Designing a minibinder against RecF

The target was the DNA replication and repair protein RecF from Pseudomonadota, possibly just one domain of it.

Target sequence: MLDGTLFHVEQGFLSQWKRYALAVRQRNSGLRRGILGSDRAWRQEIAETGTLLTQQRQAVAEKLAHELARLAPTLSDDLAGLEVVFRAGWDQKLSLFEALERNAESDSAQGFTQVGPHRADLRLMRDGVLAAEVLSRGQLKLALVALKLVQGVLIEEASSLPPLYLVDDLPAELDREHCARVCEQLGAGRQVILTAVDRAPLEACVGRETA

Starting binder sequence: GKKKFGSFIGIIERKDADDRRAFFADAAKVAKERLKKYGIPKKRKVIVFTLSDKARAKLKKAFRKAIKDGELTEIVFLNDKDLLSDFRSDADYS

Folding the sequences together gives this model.
């Protein structure tokens, strides 16, 4: 989700991510083979690309968290207080280069890079606990719907032309009330095509259009 | 600027849920026709929102051909399975 959003909102993100991934793979191969002559050069490449990736990830994660906090309660009052927690993959008191230097001997012994963006994490939380552990199955489904709507908003804001939304079979997963709330969130100033086996759950929120 | 485009919500109803392949082909065709009807540049994005992983996979397959043939410019599938990255499987760290 996060990196997929970054691909659409941050120019060059995918290229930098591929450079990072290659640098980590090449360093790990050298560590496992005992080939250490290029290790500093790989650590510098990892630090350079990884620092940029993390700055981009942090900025979009903050926007995603902010928009989720606004949007999720509109789908259900039970979704108030949702948080998005981003962990960069190393101790943020250190630069990534410093973290790599501190782990260099351990990385060599283990044959892999222990810190960096490939160790990052993004979690959906409520009251300091994973949302999946405290939300009902139905509430978690609505929270994930809200995250998808937020992803759409962020892509929309970064787009020079307004996107067309294609929403596949919303009533298959949501009851009539929640379908209506999702449609209300989508319909304000957007072009939306809904697909459904049965239109009845959607009729209250949309005009009539038949393929 | 962006407010120059009209807004609408429309429904495409398909009562035969078992013919999901034809359903997905129709979804791609309708997206193309809407882009053409409104005089929309090929660079306009189509955001695909689905709640089913199976439907998402089938829609990706159906739309890939339309993108490759130059009929659609860009399709974005919204994803909730990996909150961090869809691209982690392409980055072999082992």
């Amino acid at each position: 989700m996060l990196d997929g959003t970054l691909f659409h909102v941050e120019q060059g993100f995918l290229s930098q991510w591929k450079r990072y991934a290659l640098a980590v793979r090449q360093r790990n191969s050298g560590l496992r083979r005992g080939i250490l002559g290029s290790d500093r050069a790989w650590r510098q490449e990892i630090a350079e690309t990884g620092t940029l990736l993390t700055q981009q990830r942090q900025a979009v994660a903050e926007k995603l968290a902010h928009e989720l906090a606004r949007l999720a309660p509109t789908l259900s009052d039970d979704l108030a207080g949702l948080e998005v927690v981003f962990r960069a993959g190393w101790d943020q008191k250190l630069s990534l280069f410093e973290a790599l230097e501190r782990n260099a001997e351990s990385d060599s012994a283990q044959g892999f890079t222990q810190v960096g963006p490939h160790r990052a994490d993004l979690r959906l939380m409520r009251d300091g606990v994973l949302a999946a552990e405290v939300l009902s199955r139905g509430q978690l489904k609505l929270a994930l719907v809200a995250l998808k709507l937020v992803q759409g908003v962020l892509i929309e804001e970064a787009s020079s032309l307004p996107p067309l939304y294609l929403v596949d079979d919303l009533p298959a997963e949501l009851d009539r009330e929640h379908c209506a709330r999702v449609c209300e969130q989508l319909g304000a100033g957007r072009q939306v095509i809904l697909t459904a086996v049965d239109r009845a759950p959607l009729e209250a929120c949309v005009g009539r259009e038949t393929a | 600027g962006k407010k120059k485009f009209g807004s609408f919500i429309g429904i495409i109803e398909r009562k035969d849920a078992d013919d999901r392949r034809a359903f997905f082909a129709d979804a791609a065709k309708v997206a193309k026709e809407r882009l053409k009807k409104y005089g929309i540049p090929k660079k306009r994005k189509v955001i695909v929102f689905t709640l089913s992983d199976k439907a998402r996979a089938k829609l990706k397959k159906a739309f890939r051909k339309a993108i490759k043939d130059g009929e659609l410019t860009e399709i974005v599938f919204l994803n909730d399975k990996d909150l961090l990255s869809d691209f982690r499987s392409d980055a072999d760290y082992s």

All structures and binding outcomes described here were computed predictions, not measurements.

Step 1. The predicted binding outcome for Phe5Tyr/Phe49Ile/Leu51Phe, compared with the starting binder, was a gain. On the binder's second strand, the smaller Ile49 gave up target Val145 and Leu149 but kept its backbone hydrogen bonds. In the following loop, Phe51 traded target Val145 and Leu174 for Val167, Asp168 and Asp169, while binder Tyr5 gained a backbone bond to target Gln191. No replacement could be credited alone, and all three entered the running best.

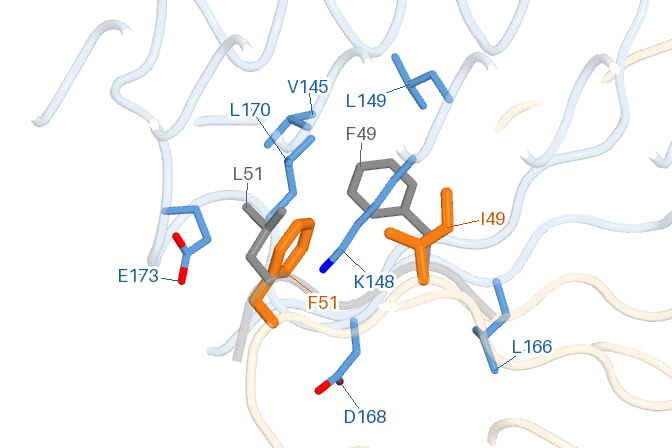
Phe49Ile/Leu51Phe, with old side chains in gray, new ones in orange, and target residues including Val145, Lys148 and Leu170 in blue. These views use one predicted model apiece and draw its polar contacts as dashes; a bond that most other predictions lack is treated as absent in the text.

Step 2. When Ile9Pro/Leu59Tyr/Ser85Lys was introduced, the computed verdict was no real change, so the running best stood. The binder shifted, first-strand Pro9 lay against target Val192 instead of Cys183, Gly187 and Leu194, and binder Phe8 lost its backbone pairing, consistent with proline's poor fit in strands. On the second helix, Tyr59 added a hydrogen bond to target Asp168, which may have compensated. Binder Lys85 only grazed the target.

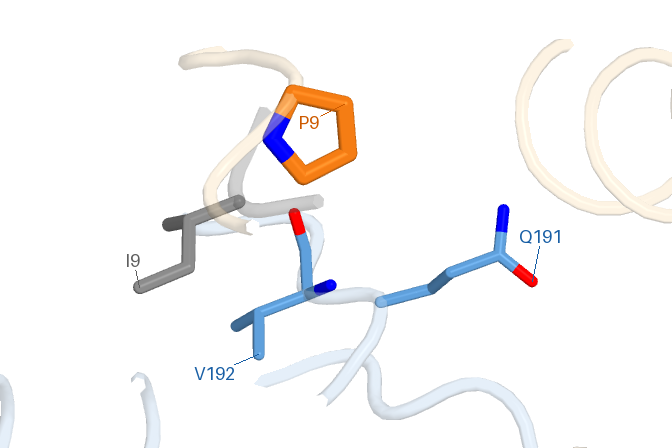
Ile9Pro near target Gln191 and Val192, with the old binder laid onto the new pose.

Step 3. According to the prediction, Glu13Tyr/Arg14Lys/Arg88Lys made the binder no better or worse at holding the target, and it was set aside. Tyr13, ending the first strand, removed a negative charge beside target Asp198, and neighboring Lys14 formed a salt bridge with target Asp169. Both looked favorable, but lost packing by binder Ile9 and Ile11 may have offset them. Binder position 88 remained peripheral.

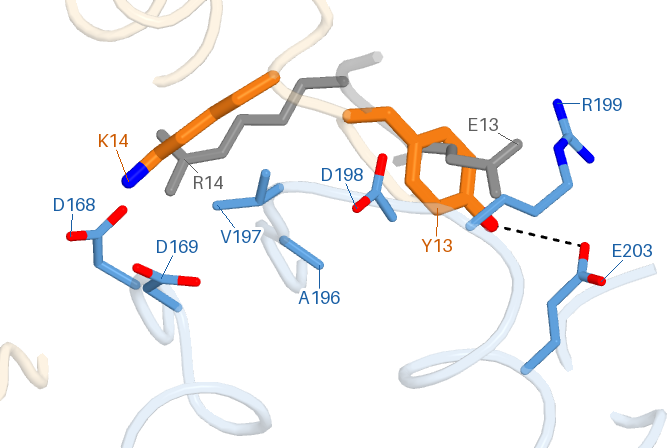
Glu13Tyr/Arg14Lys with target Asp169, Asp198 and Arg199.

Step 4. Against the running best, the modelled outcome for Glu13Ser/Ala27Val/Arg88Phe was a gain, and the set was carried forward. Val27 on the first helix reached target Leu166 and Thr195, where alanine had made little contact. In the binder's tail, Phe88 settled against target Val24 and His118, and elsewhere binder Lys15 gained backbone pairing with target Val197. Ser13 removed the like charge near target Asp198, but tyrosine had done so without a net benefit, so the added contacts seemed the likelier explanation.

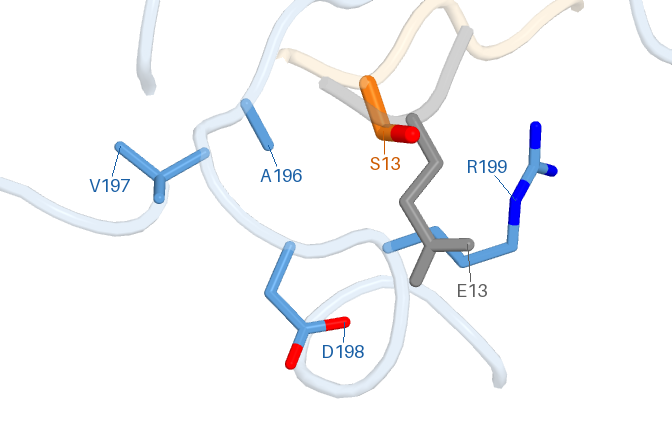
Glu13Ser beside the target stretch from Ala196 to Arg199.

Step 5. With Gly1Ala/Ile12Ala/Asp92Glu in place, the predicted verdict was no change, and nothing was kept. Ala12 on the first strand lost side-chain contact with target Ile193 but retained backbone bonds to target Leu194 and Ala196, suggesting that strand pairing mattered more here. Binder positions 1 and 92 had no lasting contact before or after.

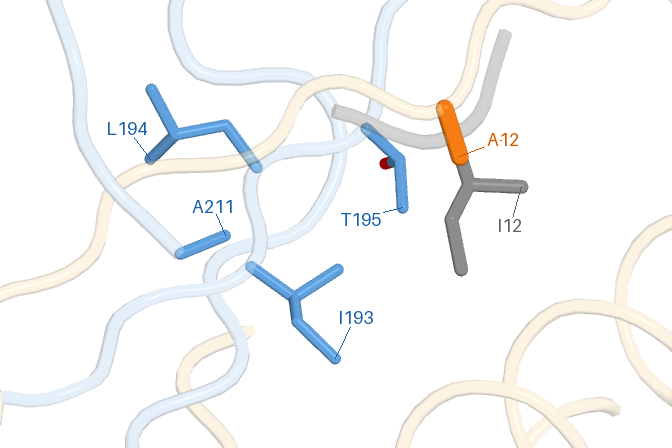
Ile12Ala with target Ile193, Leu194 and Thr195.

Step 6. The prediction was that Arg44His/Leu78Phe/Phe87Gly made the binder worse at holding the target, so these loop replacements were dropped. His44 lost arginine's hydrogen bonds to target Gln191 and the Pro162 backbone, and Phe78 let go of target Gln151. Gly87 removed a ring that had rested among target Trp17, Tyr20, Ala21 and His118. Any of these losses could have contributed.

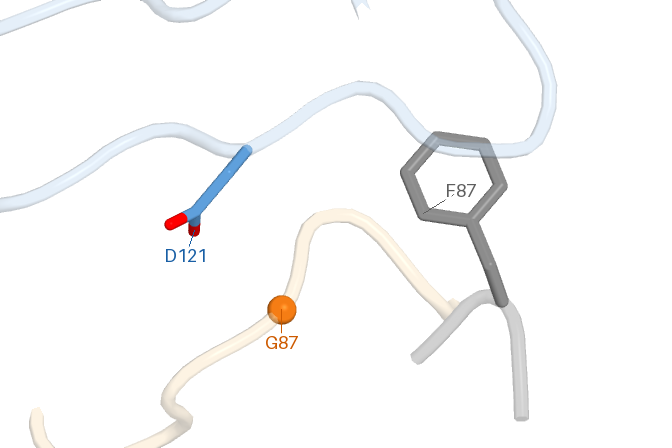
Phe87Gly and target Asp121, with the old binder superimposed on the new pose.

Step 7. The computed outcome for Gly10Ile/Leu59Tyr/Ser89Asn, relative to the running best, was a gain, and all three were adopted. Tyr59 again added a hydrogen bond to target Asp168 and contact with Leu166, this time without the accompanying proline. Ile10 kept glycine's backbone bonds to target Val192 and Leu194, and as a beta-branched residue it may have steadied the first strand. Binder Asn89 had no stable partner on the target.

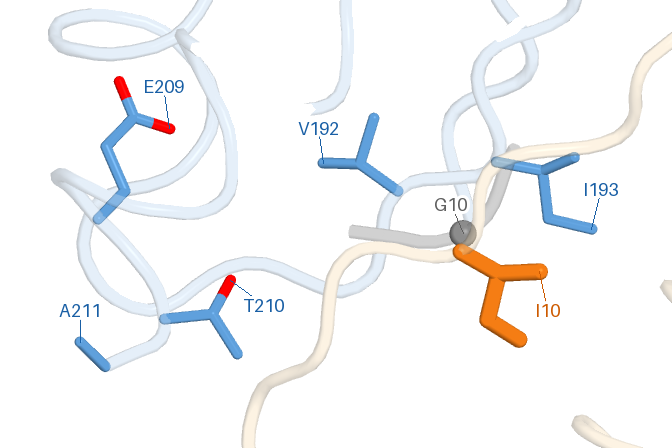
Gly10Ile with target Val192, Ile193 and Glu209.

Step 8. When Ile49Leu/Leu83Ser/Phe87Leu was introduced, the modelled verdict was no change, leaving the running best intact. Leu49 kept its strand pairing and added target Leu149. In the tail, Ser83 lost leucine's hold on target Met1, Leu2, Leu122 and Arg123, and Leu87 retained only target Trp17. So much lost contact at so little cost suggested a forgiving tail.

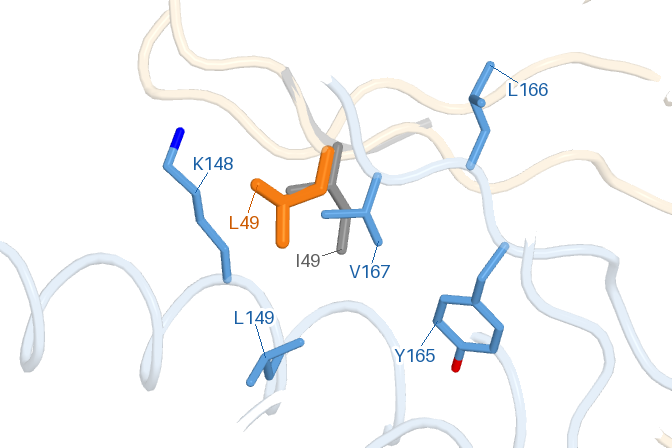
Ile49Leu among target Lys148, Leu149 and Val167.

Step 9. According to the prediction, Phe63Gln/Leu83Tyr/Ser85Ala made the binder far worse at holding the target, and it was discarded. Gln63 on the second helix no longer reached target Leu166, Tyr83 found no stable contact, and Ala85 lost serine's hydrogen bond to target Asp3. Because losing the contacts of position 83 had been tolerated in step 8, suspicion fell on the polar replacement of Phe63, although it was not tested alone.

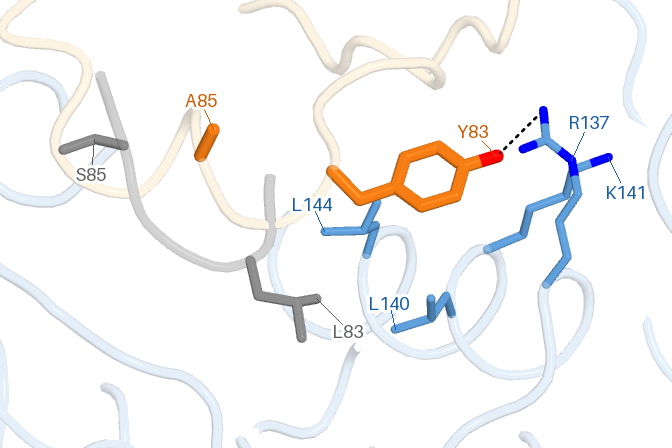
Leu83Tyr/Ser85Ala with target Arg137, Leu140, Lys141 and Leu144, the old binder overlaid on the new pose.

Step 10. The predicted outcome for Lys15Leu/Arg44Lys/Ala55Leu was a large loss against the running best, which was retained. Leu15, in the loop after the first strand, lost contact with target Val197 and Asp198. Lys44 preserved the positive charge but not the hydrogen bonds to target Pro162 and Gln191, which may have needed arginine's broader guanidinium group. Binder position 55 still only brushed target Asp168.

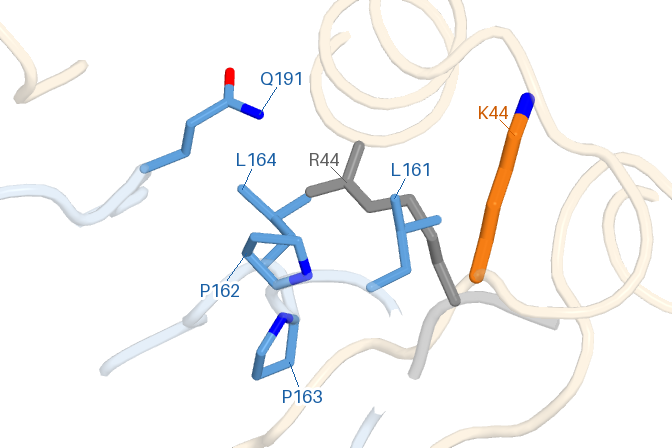
Arg44Lys near target Leu161, Pro162 and Gln191.

Step 11. With Ile49Met/Val76Thr/Phe87Tyr introduced, the computed verdict was no change, and the set was not adopted. Met49 behaved much as leucine had, keeping its pairing and reaching target Leu149. On the third strand, Thr76 added a hydrogen bond to target His8, while binder Lys45 lost one to the same residue. Tyr87 kept target Trp17 and gained Phe7 but shed its other partners.

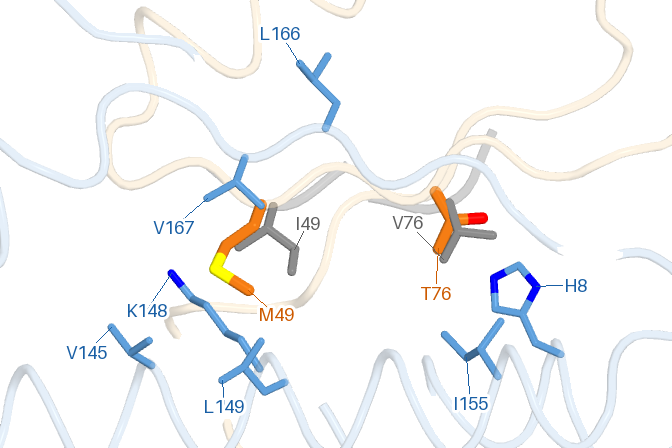
Ile49Met/Val76Thr with target His8, Lys148 and Leu149.

Step 12. Ile12Phe/Lys15Gln/Ile47Thr was predicted to make the binder far worse at holding the target and was rejected. The binder shifted, and bulky Phe12 lost the backbone bonds to target Leu194 and Ala196 that even alanine had kept. Gln15 lost its pairing with target Val197. On the second strand, the smaller, polar Thr47 stayed paired but gave up target Gly152, Ile155 and Pro163. Damage along both strands plausibly added up.

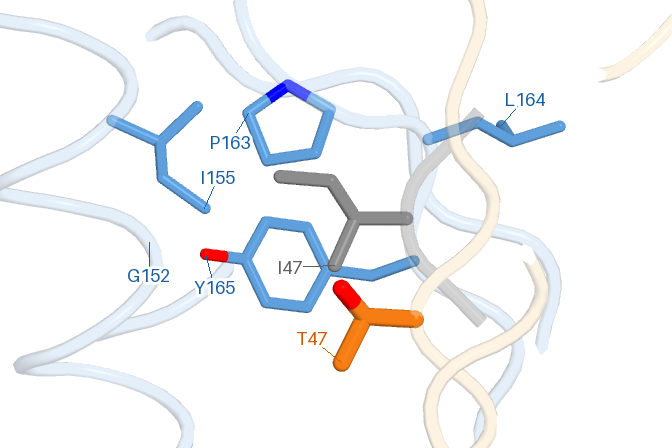
Ile47Thr with target Gly152, Ile155, Pro163 and Tyr165.

Step 13. The modelled outcome for Phe8Tyr/Ile47Tyr/Asp82Trp was a wash, so the running best remained. Unlike threonine, Tyr47 kept all of isoleucine's partners, suggesting that this site accepted a large side chain. First-strand Tyr8 gained a hydrogen bond to target Gln191 but stopped packing against Val192. In the tail, Trp82 leaned on target Met1 instead of bonding to its backbone.

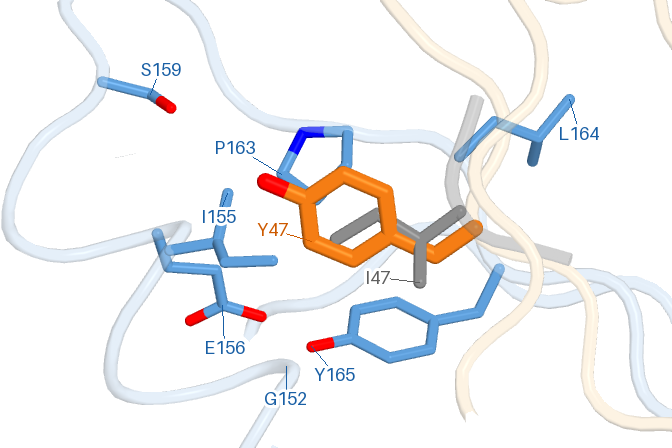
Ile47Tyr among target Gly152, Ile155, Pro163 and Tyr165.

Step 14. When Phe24Met/Val46Leu/Leu83Met was introduced, the predicted verdict was no change, and nothing was carried forward. Second-strand Leu46 met target Leu164 as valine had, and first-helix Met24 gave up only a marginal contact. Met83 retained just the backbone bond to target Met1, and binder Ser85 lost its bond to target Asp3, again pointing to a tolerant tail.

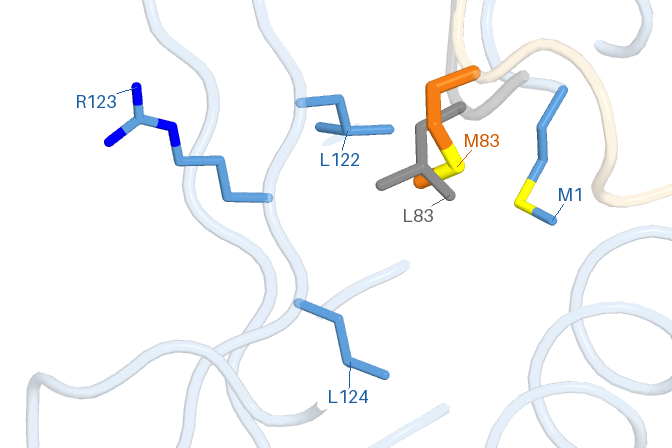
Leu83Met with target Met1, Leu122, Arg123 and Leu124.

Step 15. By the prediction, Asp82Glu/Asp90Asn/Asp92Pro left the binder no better or worse at holding the target, and the running best stood. All three lay in the tail. Glu82 lost the backbone bond to target Met1, Asn90 skimmed target Trp17, and Pro92 met target Tyr20. The salt bridge from binder Asp80 to target Lys148 also disappeared without evident cost.

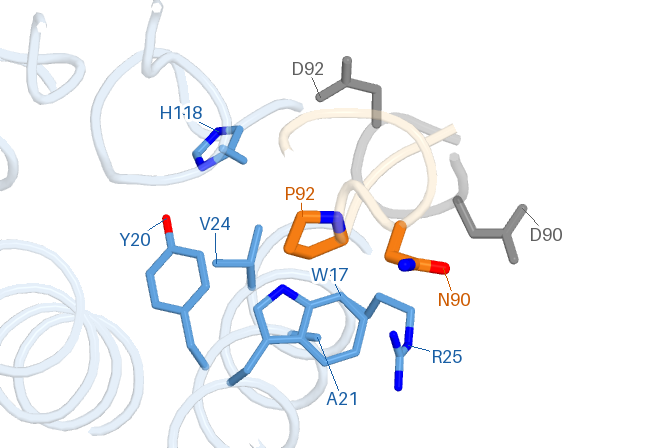
Asp90Asn/Asp92Pro near target Trp17, Tyr20 and His118, with the old binder placed on the new pose.

Step 16. Compared with the running best, the computed outcome for Tyr38Thr/Arg44Tyr/Val46Phe was a loss, and the set was dropped. Tyr44 still bonded to target Gln191 but lost Leu161 and Pro162. Phe46 kept target Leu164, and first-helix position 38 stayed marginal. Losing arginine was the likeliest cause, though crowding by Phe46 was also possible, since binder Leu35 came away from target Leu164.

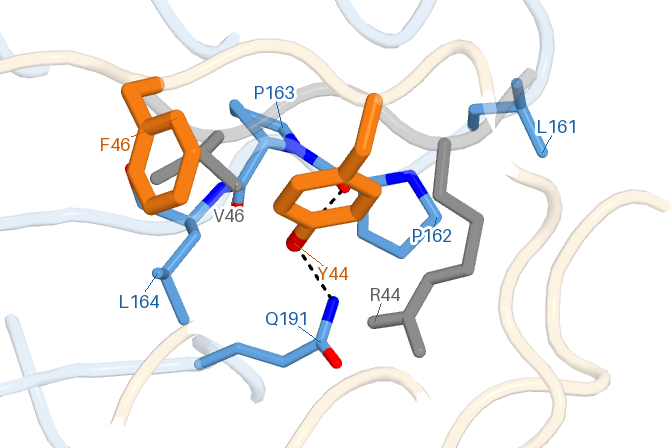
Arg44Tyr/Val46Phe with target Leu161, Pro162, Leu164 and Gln191.

Step 17. With Ile9Met/Leu35Ile/Asp92Asn in place, the modelled verdict was no change, and the set was not kept. Met9 held on to target Leu194 while exchanging Gly187 and Val206 for Cys183, Val192 and Cys205. First-helix Ile35 still met target Leu164, and Asn92 hardly reached the target. Swapping one hydrophobic side chain for another appeared to be an even trade.

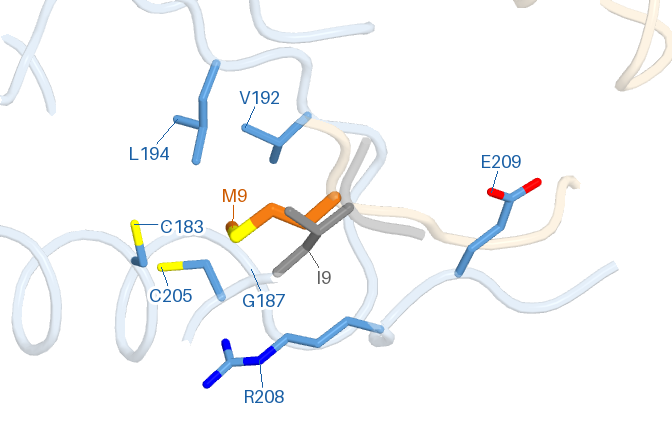
Ile9Met among target Cys183, Val192, Leu194 and Cys205.

The best design overall came from step 7 and was predicted to bind far better than the start, with a confidently modelled interface. It carried Phe5Tyr/Phe49Ile/Leu51Phe, Glu13Ser/Ala27Val/Arg88Phe and Gly10Ile/Leu59Tyr/Ser89Asn.

Final binder sequence: GKKKYGSFIIIISRKDADDRRAFFADVAKVAKERLKKYGIPKKRKVIVITFSDKARAKYKKAFRKAIKDGELTEIVFLNDKDLLSDFFNDADYS

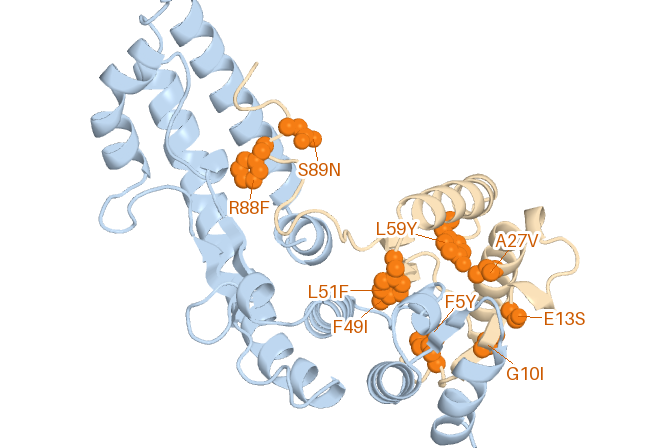
The whole final complex, with the target in pale blue, the binder in pale orange, and side chains that differ from the start as orange spheres.

The predictions favored a binder that paired with two target strands, using binder residues 8 to 15 along target Arg190 to Val197 and binder residues 45 to 49 along target Leu164 to Asp168. On the binder's strands they favored isoleucine at 10, a large hydrophobic or aromatic side chain at 47, and isoleucine, leucine or methionine at 49. Around target Leu166 and Asp168 they favored nonpolar cover from binder Val27, Phe51 and Phe63, with a hydrogen bond from Tyr59. Because replacements always came in groups, each preference remained an inference.

The predictions also favored keeping binder Arg44 and Lys15, since every set that replaced either fared worse. Other binder changes to avoid were a bulky ring at 12, a small polar residue at 47 and a polar one at 63. The tail allowed more freedom, though the sets with tyrosine at 83 or glycine at 87 lost ground, and the tolerated choices at 87 all kept a sizeable side chain against target Trp17.